# Side-chain changes in a minibinder against Imm1

The target was the bacterial immunity protein Imm1.

Target sequence: MDRYQEIWVEGPNDQSLCALINGEVGWLMYLRHKGDTGFSSRNPDYVGAADAEIDYMLNNGQQDWYPASWALPLTLVNQALDYFRSTGTVPPFITWHDDSGD

Starting binder sequence: DDEEKAKIIRKLRIIMRILYLSLDMAYEQIERESDDIDEEKKEKLLDVIEAIMGELREFIPDLENNIEAAKKLIEIAKAFLKSLN

The predicted pose of the binder on its target:
Amino acid sequence: MDRYQEIWVEGPNDQSLCALINGEVGWLMYLRHKGDTGFSSRNPDYVGAADAEIDYMLNNGQQDWYPASWALPLTLVNQALDYFRSTGTVPPFITWHDDSGD
Amino acid sequence: DDEEKAKIIRKLRIIMRILYLSLDMAYEQIERESDDIDEEKKEKLLDVIEAIMGELREFIPDLENNIEAAKKLIEIAKAFLKSLN
């Protein structure tokens, strides 16, 4: 199993869920439709440095950094992926931030 | 004002990464749409997406030297994504 993964799951009405995984943590992005700026995950239980970042590697070789406070335990990331695969709807147990407001 | 500049750079970098992922998925969805009547328009649309993604990829690692250009690119990318709705 590779340390870095980029996983996309598509829903029946152009919704998408992306997971970027680095080992035992991951970050989620939910898109409602084509062209959506989307929603990104937050970890309300995060207890680390406010400016800490975690890196992820995209399939095209691009390296990205996101705040560590956005990263979730891998088990929760997998639960969100499984939920979206089975329902096609946004996983309700994830804390989401609306990125379109920015 | 180095601390304020660093916060702006971090925010801009994150926004650009999110826009890149959104554009990448939009590319995939449009590419899979089979409509021979609109093939020329589809190709032009995909070319524009690729161009914006290429600019984002180029600015993300060198953002501190390109802050004003990056802000402009962010607005272009957001406007383009909105046009796909």

All structures and binding changes described here were predicted by computation, and none was observed experimentally.

1. Changing the binder's Leu45→Trp made the modelled interaction much weaker than in the parent, the best design so far. Leu45, in helix 2, had no steady target contact, yet the variant could not be placed reliably on Imm1. Contacts do not explain this, though the bulky indole may have disturbed the binder's own packing.

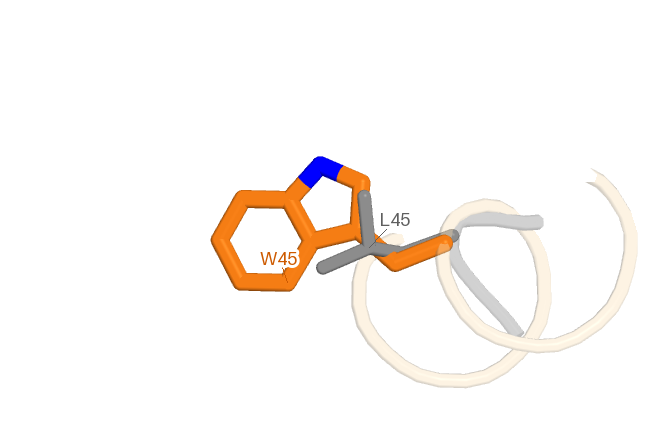
Leu45→Trp on the parent's pose, with no target residue near enough to draw; in close-ups, old side chains are gray, new ones orange and target residues blue. Here and below, any dashes link polar atoms that lie close in one sampled model; the text goes by what most predictions agree on, which may be fewer bonds.

2. Together, Arg10→Lys and Ile14→Met gave a large predicted loss. In the parent's helix 1, Arg10 lay against the target's Asp51 and formed a salt bridge with Glu53, while Ile14 rested on Tyr66, Pro67 and Trp70. Charge and hydrophobicity were conserved, but no dependable binding arrangement emerged. Neither change could be blamed individually.

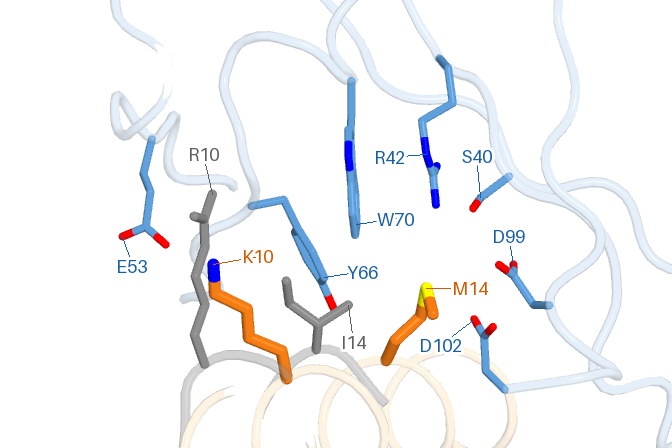
Arg10→Lys and Ile14→Met, with target residues including Glu53, Tyr66 and Trp70.

3. Ile18→Ala came out far behind in the prediction. Ile18, in helix 1, had packed against the target's Trp27, Trp70 and Asp99, whereas alanine only grazed Met29, Leu31, Asp36 and Thr37. The binder shifted and its Arg10 lost the bridge to Glu53, suggesting that isoleucine's nonpolar bulk helped seat the helix.

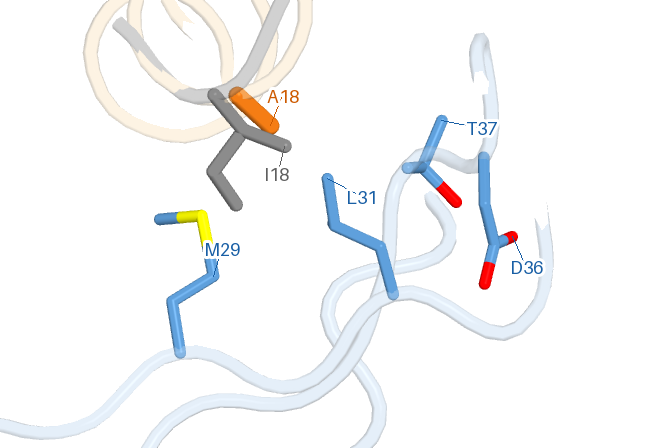
Ile18→Ala on the variant's pose, beside the target's Met29, Leu31, Asp36 and Thr37.

4. The variant with Arg10→His and Lys11→His was far inferior by the score, and its placement was uncertain. The binder's Lys11 had no lasting target contact, but Arg10 had paired with Imm1's Glu53. Shorter, mostly neutral histidine would replace that bridge poorly, although the two changes were not separated.

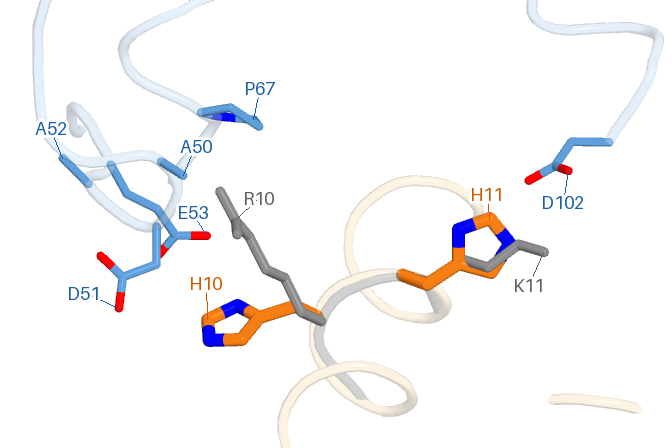
Arg10→His and Lys11→His on the parent's pose, with target residues including Asp51, Glu53 and Asp102.

5. Ile18→Glu was expected to hurt badly. It put a carboxylate where isoleucine had met the target's Trp27, Trp70 and acidic Asp99, and no credible complex resulted. Like alanine, glutamate probably failed to supply the hydrophobic packing, with charge repulsion a possible extra cost.

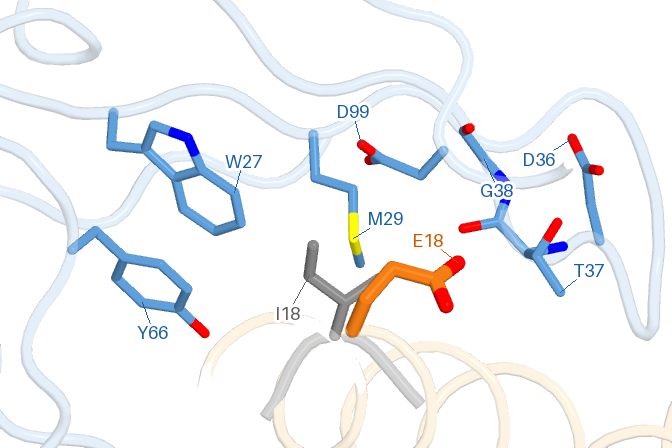
Ile18→Glu on the parent's pose, with target residues including Trp27, Met29 and Asp99.

6. With Leu21→Phe, the modelled interaction became much weaker. Leu21, in helix 1, had nestled among the target's Trp8, Trp27, Met29 and Leu58. Phenylalanine suited that nonpolar chemistry, but the variant found no convincing position, perhaps because a rigid ring was the wrong shape.

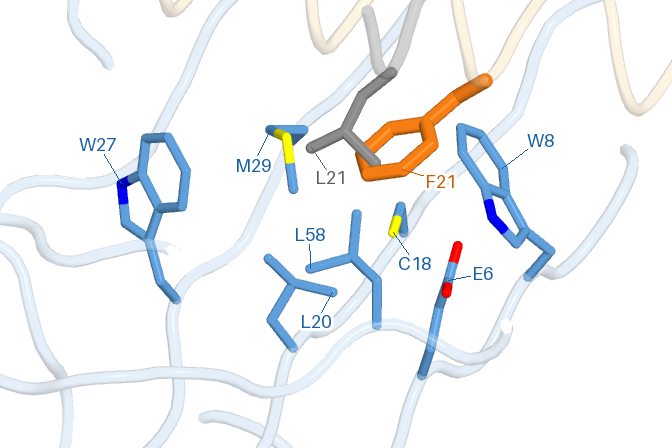
Leu21→Phe, with target residues including Trp8, Trp27, Met29 and Leu58.

7. A large predicted loss followed Leu21→Ile, which also left the binding arrangement unresolved. Isoleucine matches leucine in size but branches nearer the backbone. Together with the phenylalanine result, this suggested that the target's pocket around Trp8 and Met29 selected for shape as well as hydrophobicity.

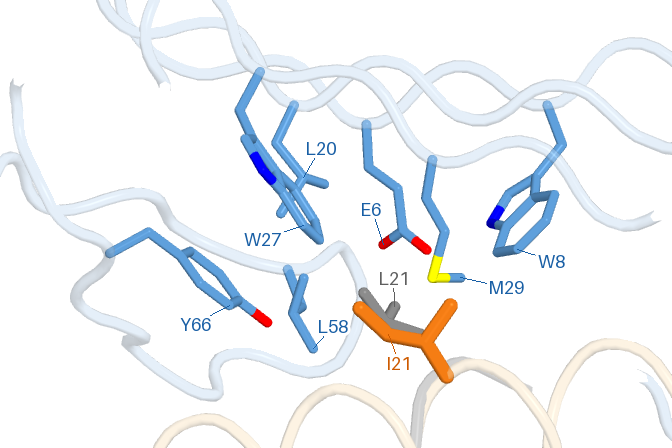
Leu21→Ile on the parent's pose, with target residues including Trp8, Trp27, Met29 and Leu58.

8. Ile30→Leu fell far behind the parent in the prediction. Ile30, late in helix 1, had leaned on the target's Lys34, and the variant could not be positioned with any certainty. That lone contact does not readily explain so large an effect from so modest a change.

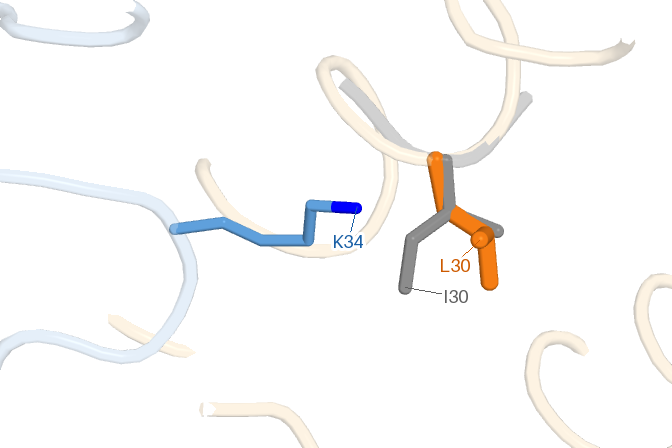
Ile30→Leu on the parent's pose, beside the target's Lys34.

9. By the score, Ile60→Thr was greatly inferior, with no trustworthy model of the complex. Ile60, in helix 2, had only brushed the target's Gln62, so interface contacts offer little explanation. A smaller, polar side chain may have loosened the binder's core.

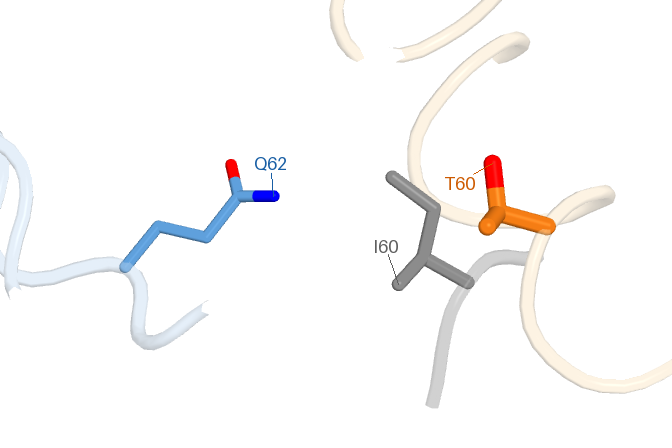
Ile60→Thr beside the target's Gln62.

10. Met25→Gly made the modelled interaction stronger, and this variant became the parent. Methionine, in helix 1, had pressed on the target's Trp8, Glu10, Ser16 and Leu31, whereas glycine merely skimmed Trp8 and Leu31. The binder's Ile15 gained contact with Asp102, Leu21 traded Leu58 for Cys18, and Ser22 moved its hydrogen bond from the backbone of Asp36 to that of Thr37. Glycine usually destabilizes helices, but removing bulk may have let this one settle better.

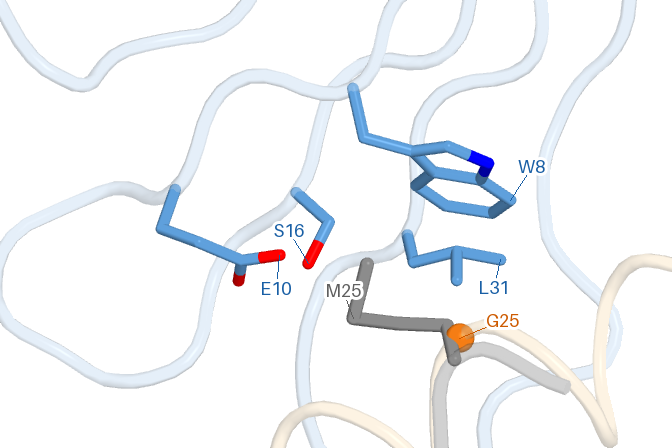
Met25→Gly with the target's Trp8, Glu10, Ser16 and Leu31.

11. Tyr20→Asn brought a large predicted loss. Tyr20, in helix 1, had lain against the target's Leu58 and Gln62 and hydrogen-bonded to Asn60. The variant had no reliable placement. Asparagine can form hydrogen bonds too, but it probably lacked the ring's reach and packing surface.

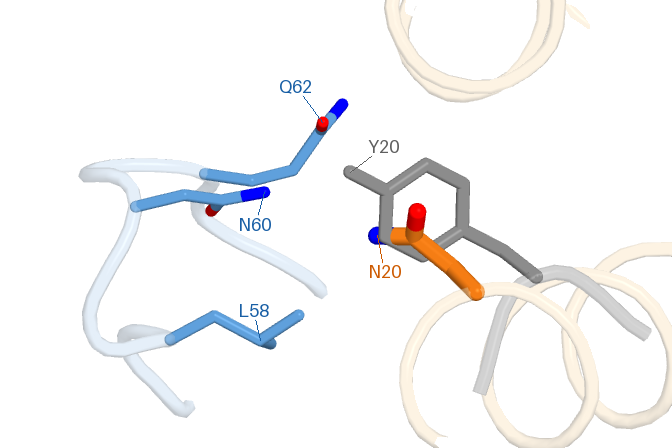
Tyr20→Asn with the target's Leu58, Asn60 and Gln62.

12. The modelled interaction weakened sharply with Gln29→Glu. This helix 1 glutamine had hydrogen-bonded to the target's Glu10 and Ser16 and to the backbones of Asp14 and Lys34. Glutamate still touched Lys34, but lost those bonds and brought negative charge near Glu10 and Asp14. Since the shapes are nearly identical, repulsion and the missing hydrogen-bond donor were the likely causes.

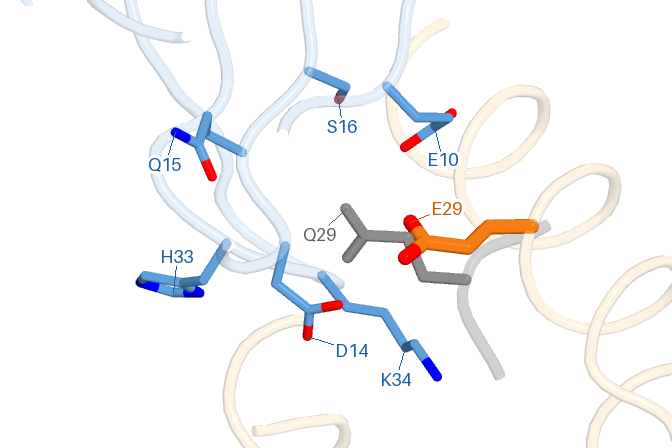
Gln29→Glu, with target residues including Glu10, Asp14, Ser16 and Lys34.

13. Lys5→Arg with Asn85→Gln came out ahead in the prediction, and both were carried forward. Neither residue at binder position 5, in helix 1, made steady target contact. At the C-terminus, Asn85 had hydrogen-bonded to the target's His33, while the longer glutamine packed against His33 and Gly35 and bonded to the Gly35 backbone. The binder's Gln29 meanwhile lost its bonds to Glu10 and Lys34. The terminal contacts offered a plausible explanation, but neither change was tested alone.

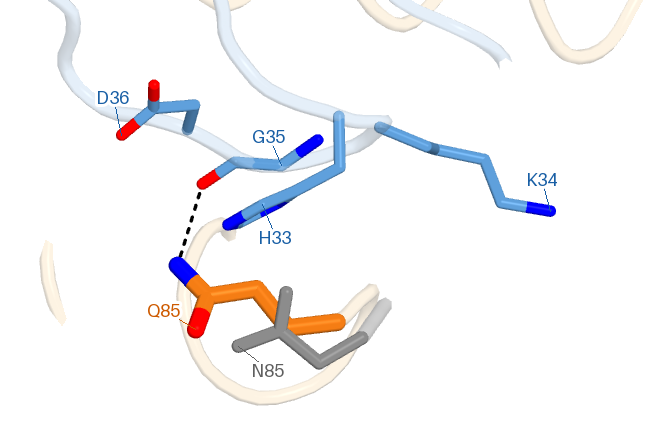
Asn85→Gln with the target's His33, Lys34, Gly35 and Asp36.

14. Ile14→Tyr was expected to hurt considerably. The binder's isoleucine had packed on the target's Pro67 and Trp70. Tyrosine kept Trp70 and hydrogen-bonded to Ser40, Arg42 and Asp99, but gave up Pro67. The new polar contacts apparently could not make up for the fit of a compact, branched side chain.

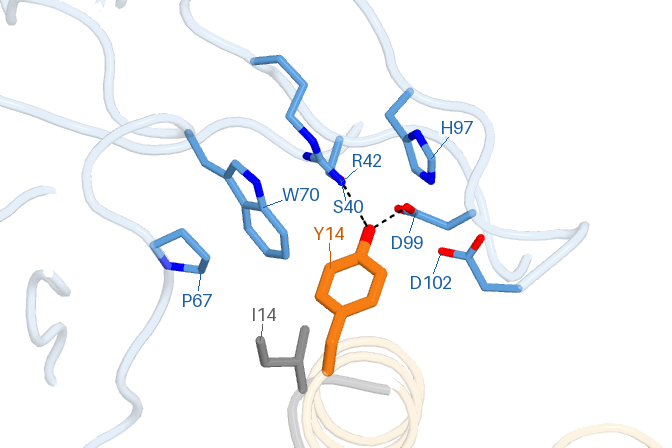
Ile14→Tyr, with target residues including Ser40, Arg42, Pro67, Trp70 and Asp99.

15. Arg10→Glu proved far inferior by the score. Arginine had formed a salt bridge with the target's Glu53, while glutamate held no steady contact. The binder shifted, losing the bridge from its Arg32 to the target's Glu10 and the contacts of Ile15 and Lys78 with Asp102. Reversing the charge beside an acidic patch probably removed an anchor.

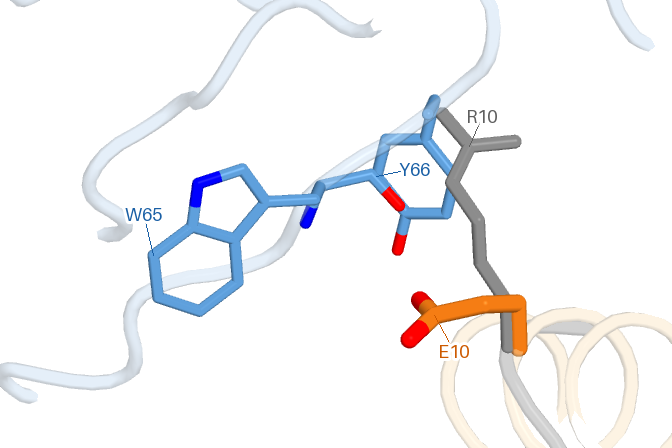
Arg10→Glu on the variant's pose, with the target's Trp65 and Tyr66.

16. Arg17→Gln gave a predicted gain and was kept. This helix 1 position lost its salt bridge to the target's Asp64 and its packing on Trp65. However, glutamine retained packing on Asp64 and Tyr66 and a hydrogen bond to the Trp65 backbone, and its own backbone bonded to Tyr66. The binder's Arg13 gained a bridge to Glu53 and a bond to the Trp65 backbone, and Ile14 regained Tyr66, though Tyr20 lost a bond to Gln62. The shorter side chain may have made room for Arg13.

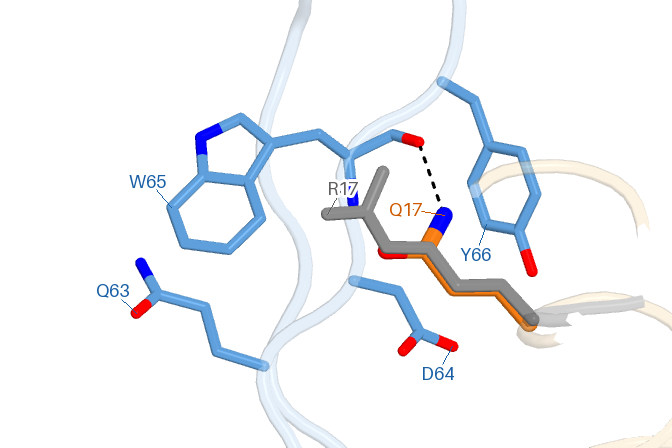
Arg17→Gln with the target's Gln63, Asp64, Trp65 and Tyr66.

17. Arg10→Gln left the modelled interaction much weaker, without a dependable placement. Neutral glutamine could not reproduce arginine's salt bridge to the target's Glu53, although the parent's Arg13 also paired with that residue. Every replacement of Arg10 lost in the prediction, consistent with a need for both its reach and its charge.

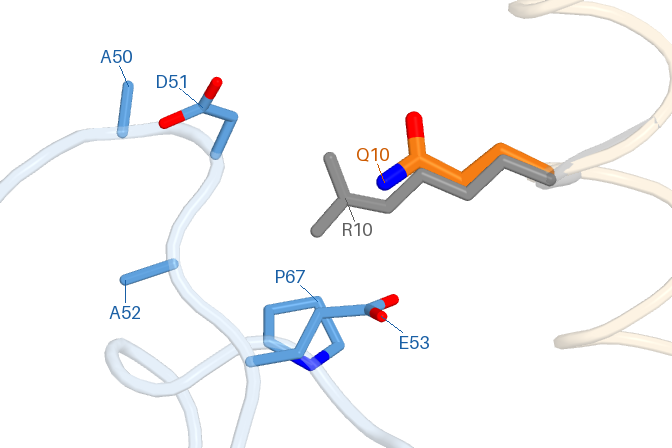
Arg10→Gln on the parent's pose, with target residues including Asp51, Glu53 and Pro67.

The best design was variant 16, combining Lys5→Arg, Arg17→Gln, Met25→Gly and Asn85→Gln. It was far superior to the start by the score, and its interface was modelled with confidence.

Final binder sequence: DDEERAKIIRKLRIIMQILYLSLDGAYEQIERESDDIDEEKKEKLLDVIEAIMGELREFIPDLENNIEAAKKLIEIAKAFLKSLQ

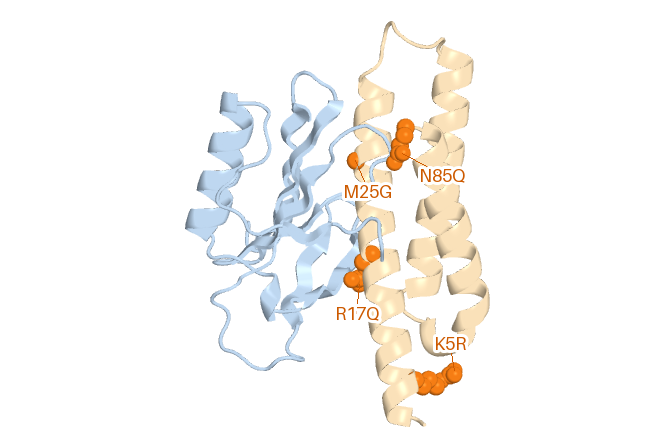
The final complex, with Imm1 pale blue, the binder pale orange and side chains that differ from the start as orange spheres.

The predictions favor a binder whose first helix carries most of the interface with closely fitted hydrophobic side chains: Ile14 against the target's Tyr66, Pro67 and Trp70, Ile18 against Trp27, Met29 and Trp70, and Leu21 against Trp8, Cys18, Leu20, Met29 and Leu58. The binder's Tyr20 adds a ring on Leu58 and a hydrogen bond to Asn60.

Around this core, they favor arginine at binder position 10, facing the target's Glu53, a neutral amide at 29 near Glu10 and Asp14, glutamine over arginine at 17, and glycine over methionine at 25. Gln85 beside the target's His33 and Gly35 was supported only in combination with Arg5.

They disfavor acidic side chains at binder positions 10, 18 and 29, smaller ones at 18 and 20, and aromatic rings at 14 and 21. Even swapping leucine and isoleucine at 21 or 30 was predicted to be costly, as were the changes to Leu45 and Ile60, which had little or no contact with Imm1.